# Fitting an antibody to a charged helix-turn-helix surface

A protein surface crowded with lysine, arginine and glutamate poses a chemical problem: a binder must displace water from charged groups and offer something in return. Here the surface belongs to a helix-turn-helix type 11 domain-containing protein from Thermoprotei, and the binder is an antibody Fv. All structures and binding outcomes described here come from computation, and none has been measured.

Target sequence: MSERKTAKEIILEVLKKEKRPLSPKEIQKITGLNYNTIRGRLQDLKKAGLVVRTEKGWLYKEYAK

Starting Fv: VH: QVQLVESGGGVVQPGGSLRLSCAASGFTFSKEHMHWVRQVPGKGLEWVAIIGYDGSYKYYADSVQGRFTISRDNSKKTLFLRMNSLRAEDTAVYYCAKPDPIGEGFHYWGQGTLVTVSS VL: DIQMTQSPSTLSASVGDRVTITCRASQGISNNLAWYQQKPGKAPKLLIYKASTLQSGVPSRFSGSGSGTEFTLTITSLQPEDFATYYCQQDDDLWTFGQGTKVEIK

Co-folded model of the target and the binder:
């Protein structure tokens, strides 16, 4: 049995796999998740130090220089 | 006009397998996420799975994780659900569904296909 | 997992009545809630999304309100075609439906 992924974990997984900045709309296009949820979870992930906001979108922090 | 038509339902024994299909028309299928949602006859609704527009991302409800596989063939405009290790509690009407591109929520539904798991 | 609890389970009403159905989420879901109507033998029909936004083609007698954990669907003057089962559904963290509220003729 595997654990169910949350919306926040799905968003992080997508950012890790895509390896490029993504806008909230691009993340929605990829995942099908609620747009408001995506925006809120990105802020939560930023506060947790896992993602950064760039001019071109959101990026997993390990890919930011 | 958006149209979704499910097929492939039937009677199967516990532990058996079945593949459902959903034929789509009236929209650009390859640009849309697709969902399966099920309903036990006379009872409530349960979201089952989502697949991304290009098939790269798939997510499942806990109740079906590891037993069901969602897939799609964009050239044939068809969504699939392969159900393995079926249990009595999987007995339901299975709908394919999608949101409106502009709105949220499941605006478009098929008419459903019945799966009965019984010995 | 976010659980959605509807009340009442069954509601008896007459044409012309004001009907209120409540949906409660097990945690805050902001306004990420939809309402559906379903008649026997038919697929669900989306009525409301984002807690209060009426889907195109839905009569204005339907309205939704609430945020956070408590939400209501209101029908201001029940019509004969409104006897059906109603479901709420959160889309804040994946998708979870309430168990439904059947609105029956009194």
């Amino acid at each position: 049995m595997s654990e169910r992924k949350t919306a926040k974990e799905i968003i992080l997984e997508v950012l890790k796999k895509e390896k490029r900045p993504l806008s909230p709309k691009e993340i929605q296009k990829i995942t099908g998740l609620n747009y408001n949820t995506i925006r809120g979870r990105l802020q939560d992930l930023k506060k947790a130090g896992l993602v950064v906001r760039t001019e071109k979108g959101w990026l997993y922090k390990e890919y930011a220089k | 006009q958006v149209q979704l038509v499910e097929s492939g339902g039937g009677v199967v024994q516990p532990g058996g397998s079945l593949r459902l299909s959903c034929a789509a028309s009236g929209f650009t299928f390859s640009k849309e996420h697709m969902h399966w949602v099920r309903q036990v006859p006379g009872k409530g609704l349960e979201w089952v799975a989502i697949i991304g527009y290009d098939g790269s991302y798939k997510y499942y409800a806990d109740s079906v994780q590891g037993r069901f596989t969602i897939s799609r063939d964009n050239s044939k405009k068809t969504l699939f659900l392969r159900m393995n290790s079926l249990r009595a509690e999987d007995t339901a009407v299975y709908y394919c569904a999608k949101p409106d591109p502009i709105g949220e929520g499941f605006h478009y539904w098929g008419q459903g296909t019945l799966v009965t798991v019984s010995s | 997992d976010i659980q959605m609890t509807q009340s009442p389970s069954t509601l008896s009403a007459s044409v012309g009545d004001r009907v209120t159905i409540t949906c409660r989420a097990s945690q805050g879901i902001s306004n990420n809630l939809a309402w559906y109507q379903q008649k026997p033998g038919k697929a669900p029909k989306l009525l409301i999304y984002k807690a209060s936004t009426l889907q195109s083609g839905v009569p204005s007698r339907f309205s939704g309100s609430g945020s956070g954990t408590e939400f209501t669907l209101t029908i201001t003057s029940l019509q004969p075609e409104d006897f059906a089962t109603y479901y709420c559904q959160q889309d804040d963290d994946l998708w979870t439906f309430g168990q439904g509220t059947k609105v029956e003729i009194k």

Residues are numbered sequentially along each chain, without an antibody numbering scheme. Each mutant is compared with the parent, the best design up to that point, and its substitutions carry forward only if it becomes the new parent.

## 1. Heavy-chain Y53D

Heavy-chain Y53, in CDR-H2, rests against target K29. Replacing it with aspartate is predicted to weaken binding greatly. D53 only grazes that lysine, and heavy-chain H33 loses its packing against K29 and its hydrogen bonds to the target backbone at Q28 and K29. Despite its complementary charge, aspartate is probably too short and polar to cover the lysine's hydrocarbon stem.

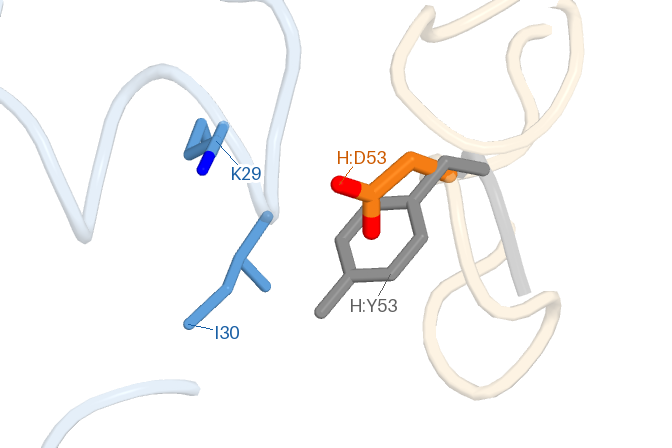
Heavy-chain Y53D, with the old side chain in gray, the new one in orange and target K29 and I30 in blue. Only one of the repeated predictions is pictured each time, with dashes for its possible hydrogen bonds; the discussion ignores those that don't recur across predictions.

## 2. Heavy-chain K31E / light-chain N31S

Heavy-chain K31, in CDR-H1, has no lasting contact with the target, while light-chain N31, in CDR-L1, brushes target N36. The double mutant scores above the parent and replaces it.

Heavy-chain E31 lightly contacts target K29, and light-chain S31 has no regular partner. Reversing a positive charge near a lysine may help, but neither substitution is tested alone. Heavy-chain H33 loses the same contacts as in mutant 1, so their loss alone is unlikely to explain that earlier result.

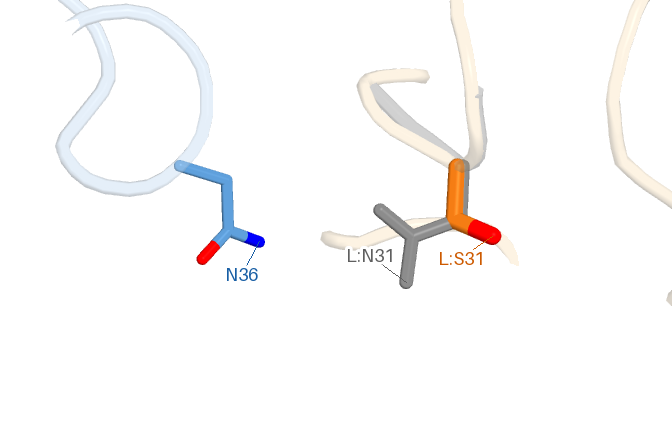
Light-chain N31S beside target N36.

## 3. Heavy-chain S56R

Heavy-chain S56, in CDR-H2, just reaches target K17. Arginine here is predicted to strengthen binding, and the mutant becomes the parent. R56 forms a salt bridge with target E18, suggesting that a long, positive side chain engages a charge that serine leaves unused.

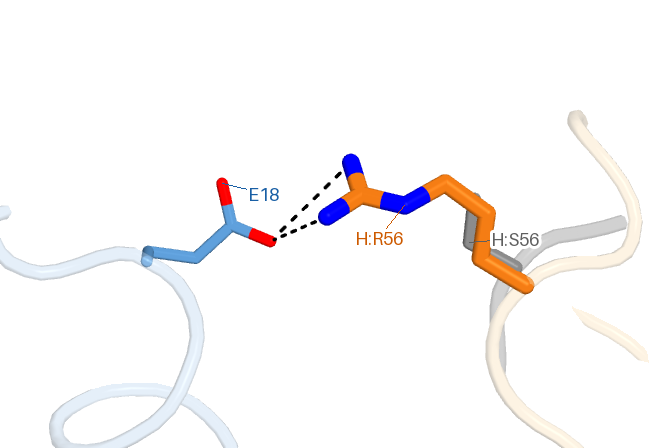
Heavy-chain S56R beside target E18.

## 4. Heavy-chain R56K

Lysine replaces the arginine that pairs with target E18. Predicted binding is essentially unchanged, and the parent keeps R56. K56 preserves the salt bridge, although one between heavy-chain D62 and target R4 disappears. Either long cation seems able to serve E18.

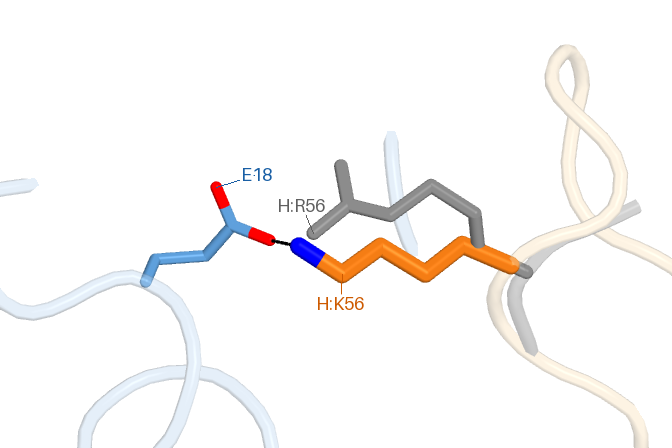
Heavy-chain R56K beside target E18.

## 5. Heavy-chain Y53F/Y59E

Both tyrosines lie in CDR-H2. In the parent, Y53 lies against target K29 and I30, while Y59 contacts target K5 and I10 and hydrogen-bonds to E13. This mutant scores far below the parent.

F53 retains its packing, but E59 keeps only the contact with I10. Nearby, heavy-chain Y57 picks up target I10 while losing its contact with K17 and its hydrogen bond to E18. Y59E is the likelier cause, since it removes a ring and puts an acid near target E13, though the paired substitutions leave this unproven.

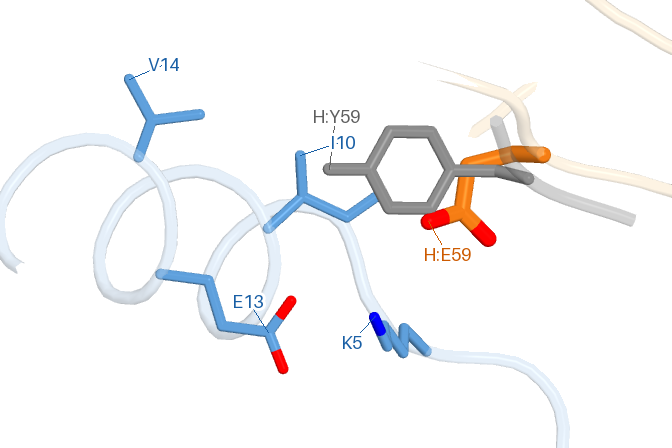
Heavy-chain Y59E with target K5, I10, E13 and V14.

## 6. Heavy-chain Y53M

Methionine takes the place of the ring that covers target K29 and I30. The mutant scores about level with the parent, so Y53 stays. M53 packs against K29 alone. Taken with Y53D, this suggests that the position needs nonpolar bulk but can do without an aromatic ring.

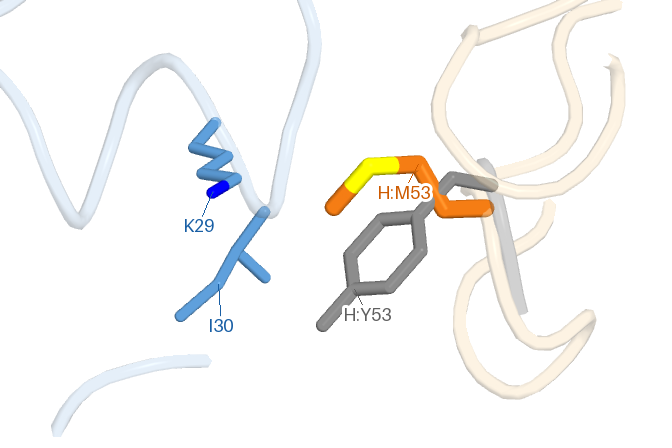
Heavy-chain Y53M with target K29 and I30.

## 7. Heavy-chain R56E

This substitution reverses the charge of the residue bridging to target E18. The mutant is predicted to bind much worse. E56 does find a partner, lying against target K17 and forming a salt bridge with it. That pairing apparently cannot offset losing the bridge to E18 and placing a like charge near it, which fits the similar results for arginine and lysine.

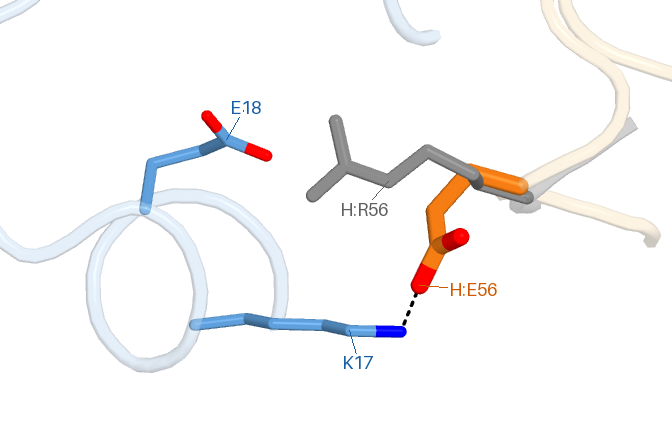
Heavy-chain R56E with target K17 and E18.

## 8. Light-chain D93L

Light-chain D93, in CDR-L3, sits against target T6 and hydrogen-bonds to the backbone of A7. With leucine here, predicted binding weakens sharply. L93 still touches T6, but its side chain cannot make the hydrogen bond. Neighbouring light-chain D92 also loses its backbone hydrogen bond and salt bridge to target R41, while light-chain D1 gains packing against target R4. The aspartate may hold this stretch of loop in position.

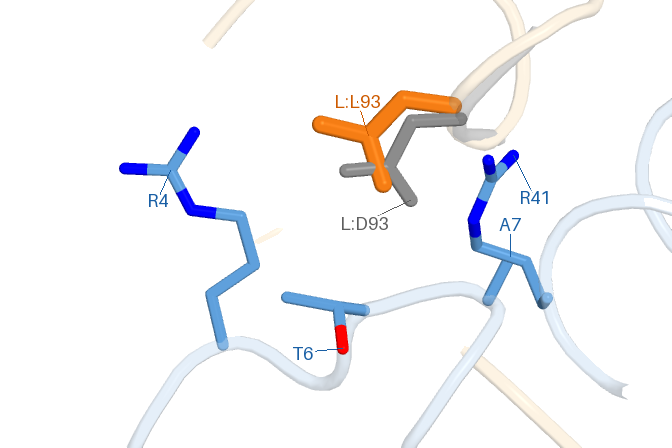
Light-chain D93L with target R4, T6, A7 and R41.

## 9. Light-chain Q55K

Light-chain Q55, in CDR-L2, makes no persistent contact with the target. Lysine leaves predicted binding about where it was and is not retained. K55 finds no partner either, so its charge is probably too remote to matter.

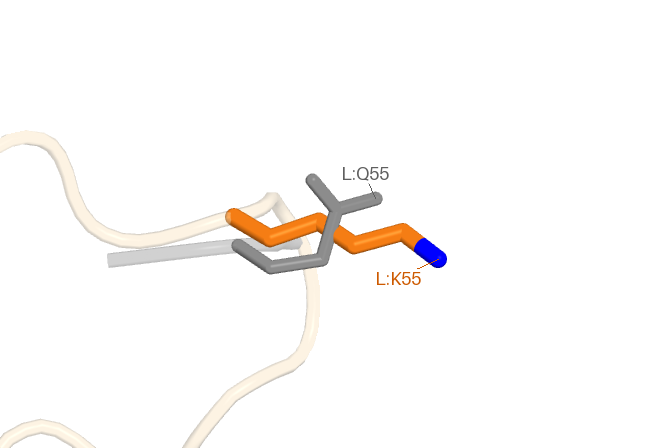
Light-chain Q55K, with no target residue close enough to be drawn.

## 10. Light-chain D93A

Alanine replaces the aspartate that contacts target T6 and the A7 backbone. The result falls far below the parent. A93 no longer engages the target, and light-chain D92 again loses both links to target R41. Because a large and a small nonpolar residue cause similar damage, the missing carboxylate is the likely common cause.

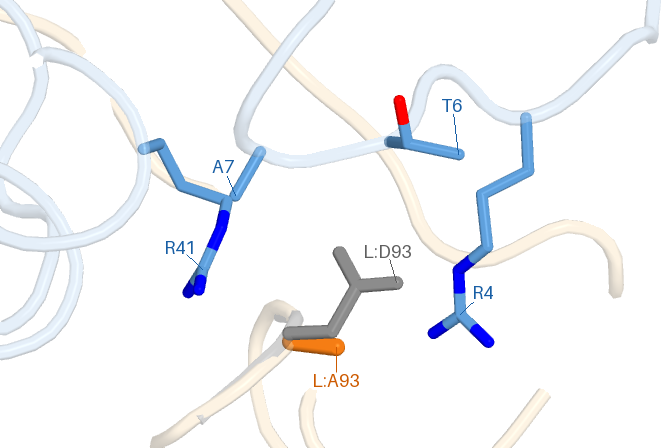
Light-chain D93A with target R4, T6, A7 and R41.

## 11. Heavy-chain H33P

In the parent, heavy-chain H33 of CDR-H1 contacts only target G32. The proline mutant is predicted to bind better and becomes the parent.

P33 fits against both K29 and G32. Heavy-chain E31 gains a salt bridge to target K29, heavy-chain Y53 makes a backbone-to-backbone hydrogen bond with the same residue, and heavy-chain Y57 adds packing against target E18. Some contacts with target R4, N34 and T37 are lost. Proline's compact ring and restricted backbone may let the heavy-chain loops settle more closely around the end of the target helix.

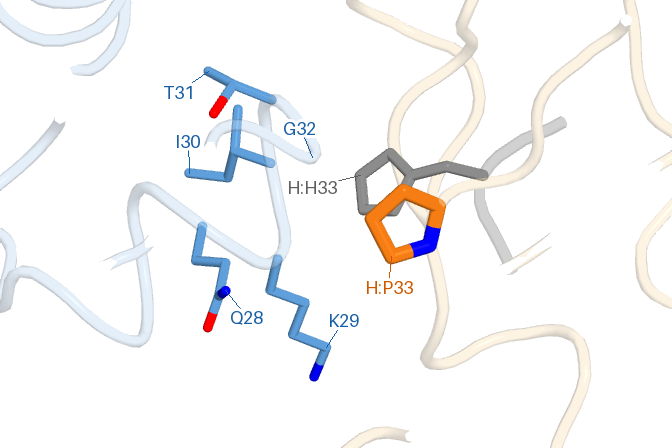
Heavy-chain H33P with target Q28, K29, I30, T31 and G32.

## 12. Heavy-chain P33E

Glutamate replaces the proline lying against target K29 and G32. This mutant scores far below the parent. Its placement on the target is too uncertain for contacts to explain the result. One possibility is that a flexible, charged side chain is poorly accommodated so near the target backbone.

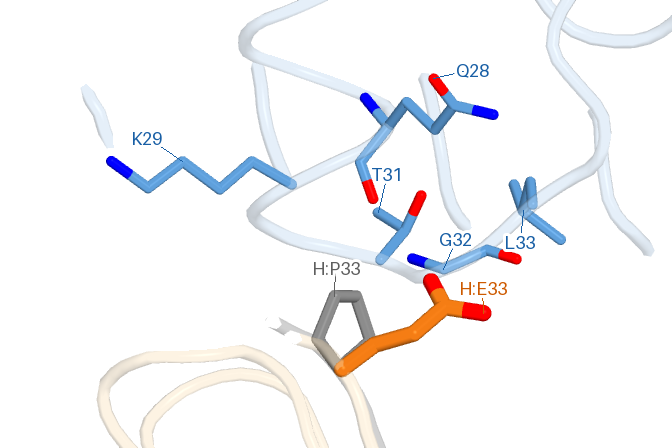
Heavy-chain P33E, laid onto the parent's pose, with target Q28, K29, T31, G32 and L33.

## 13. Heavy-chain E31L/E104Y

Heavy-chain E31 packs and pairs with target K29. Heavy-chain E104, in CDR-H3, touches target N34 and hydrogen-bonds to the backbone of Y35. Together the substitutions make little difference to predicted binding, and the parent stands.

L31 keeps the packing but loses the salt bridge. Y104 spreads over target N34, Y35 and N36, exchanging the backbone hydrogen bond for one to N36, and further contacts appear elsewhere in both chains. Gains and losses may cancel, but the two effects cannot be separated.

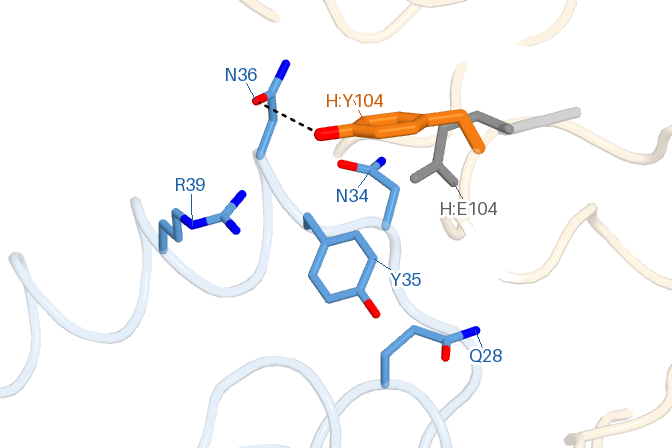
Heavy-chain E104Y with target Q28, N34, Y35, N36 and R39.

## 14. Heavy-chain E31S / light-chain W95F

Heavy-chain E31 bridges to target K29, and light-chain W95, in CDR-L3, covers target G32 and L33. The mutant scores much like the parent and is not carried forward. S31 merely skims K29, as F95 does G32. Heavy-chain E104 loses its hold on target N34 and Y35, and light-chain N32 loses its hydrogen bond to N34. The contacts do not explain why these losses cost so little.

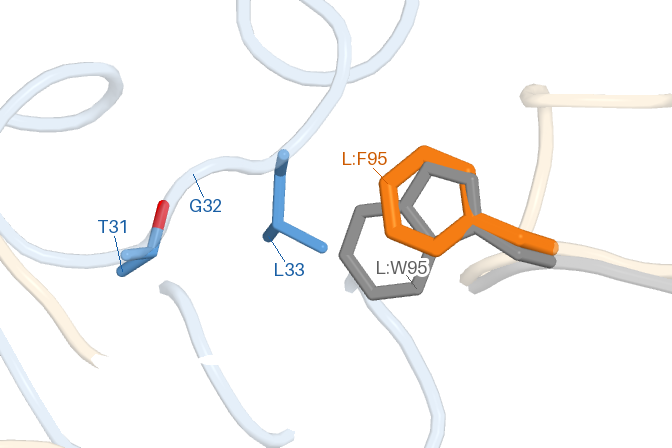
Light-chain W95F with target T31, G32 and L33.

## 15. Light-chain K50R

Light-chain K50, in CDR-L2, makes glancing contact with target N36. Arginine is predicted to bind about equally well, so K50 remains. R50 is just as peripheral, and the exchange presumably matters little because it conserves charge and adds no interaction.

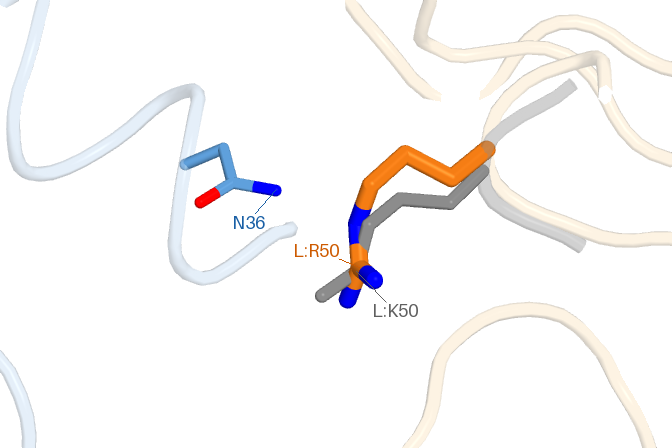
Light-chain K50R beside target N36.

## 16. Heavy-chain E104D

This substitution shortens the acid that reaches target N34 and the Y35 backbone. Predicted binding holds steady, and the parent is retained. D104 loses the hydrogen bond and makes only faint contact with target Q28, N34 and Y35, suggesting that the glutamate's contacts contribute little overall.

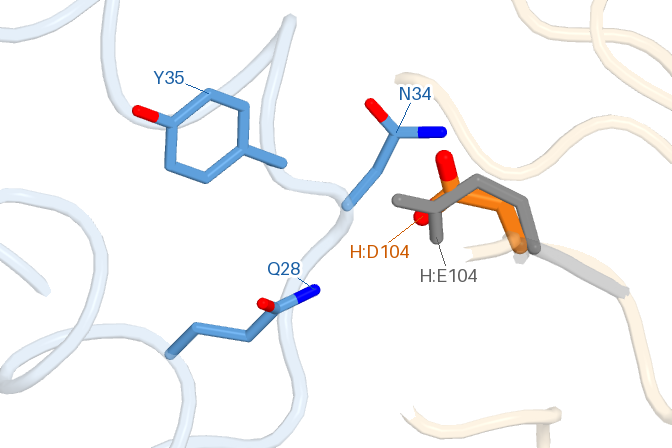
Heavy-chain E104D with target Q28, N34 and Y35.

## The resulting design

Mutant 11 is the best design overall. It carries heavy-chain K31E/H33P/S56R and light-chain N31S, scores far above the starting Fv, and has a confidently predicted interface.

Final Fv: VH: QVQLVESGGGVVQPGGSLRLSCAASGFTFSEEPMHWVRQVPGKGLEWVAIIGYDGRYKYYADSVQGRFTISRDNSKKTLFLRMNSLRAEDTAVYYCAKPDPIGEGFHYWGQGTLVTVSS VL: DIQMTQSPSTLSASVGDRVTITCRASQGISSNLAWYQQKPGKAPKLLIYKASTLQSGVPSRFSGSGSGTEFTLTITSLQPEDFATYYCQQDDDLWTFGQGTKVEIK

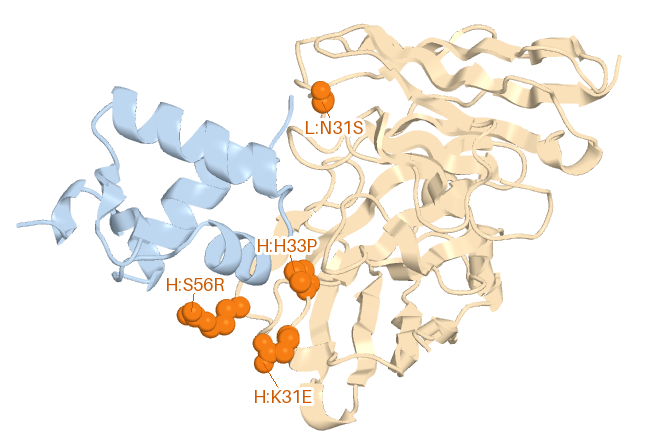
The whole final complex, with the target in pale blue, the binder in pale orange and side chains that differ from the start as orange spheres.

## What the target wants from a binder

The predictions favor a long cation at heavy-chain 56, facing target E18, and aspartate at light-chain 93, which bonds to the target A7 backbone and appears to support the pairing of light-chain D92 with target R41. Around target K29 to G32, they favor proline at heavy-chain 33 and a sizeable, largely nonpolar residue, such as tyrosine or methionine, at heavy-chain 53. Heavy-chain Y57 and Y59 combine packing with hydrogen bonds along the target helix from I10 to E18 and seem worth preserving, although neither is tested alone.

There is more latitude at heavy-chain 31 and 104 and light-chain 50, 55 and 95, at least for the substitutions and combinations tried. The choices to avoid are acids at heavy-chain 33, 53, 56 and probably 59, and nonpolar replacements for light-chain D93. On this lysine-rich surface, a nearby positive charge is not reason enough to add a carboxylate.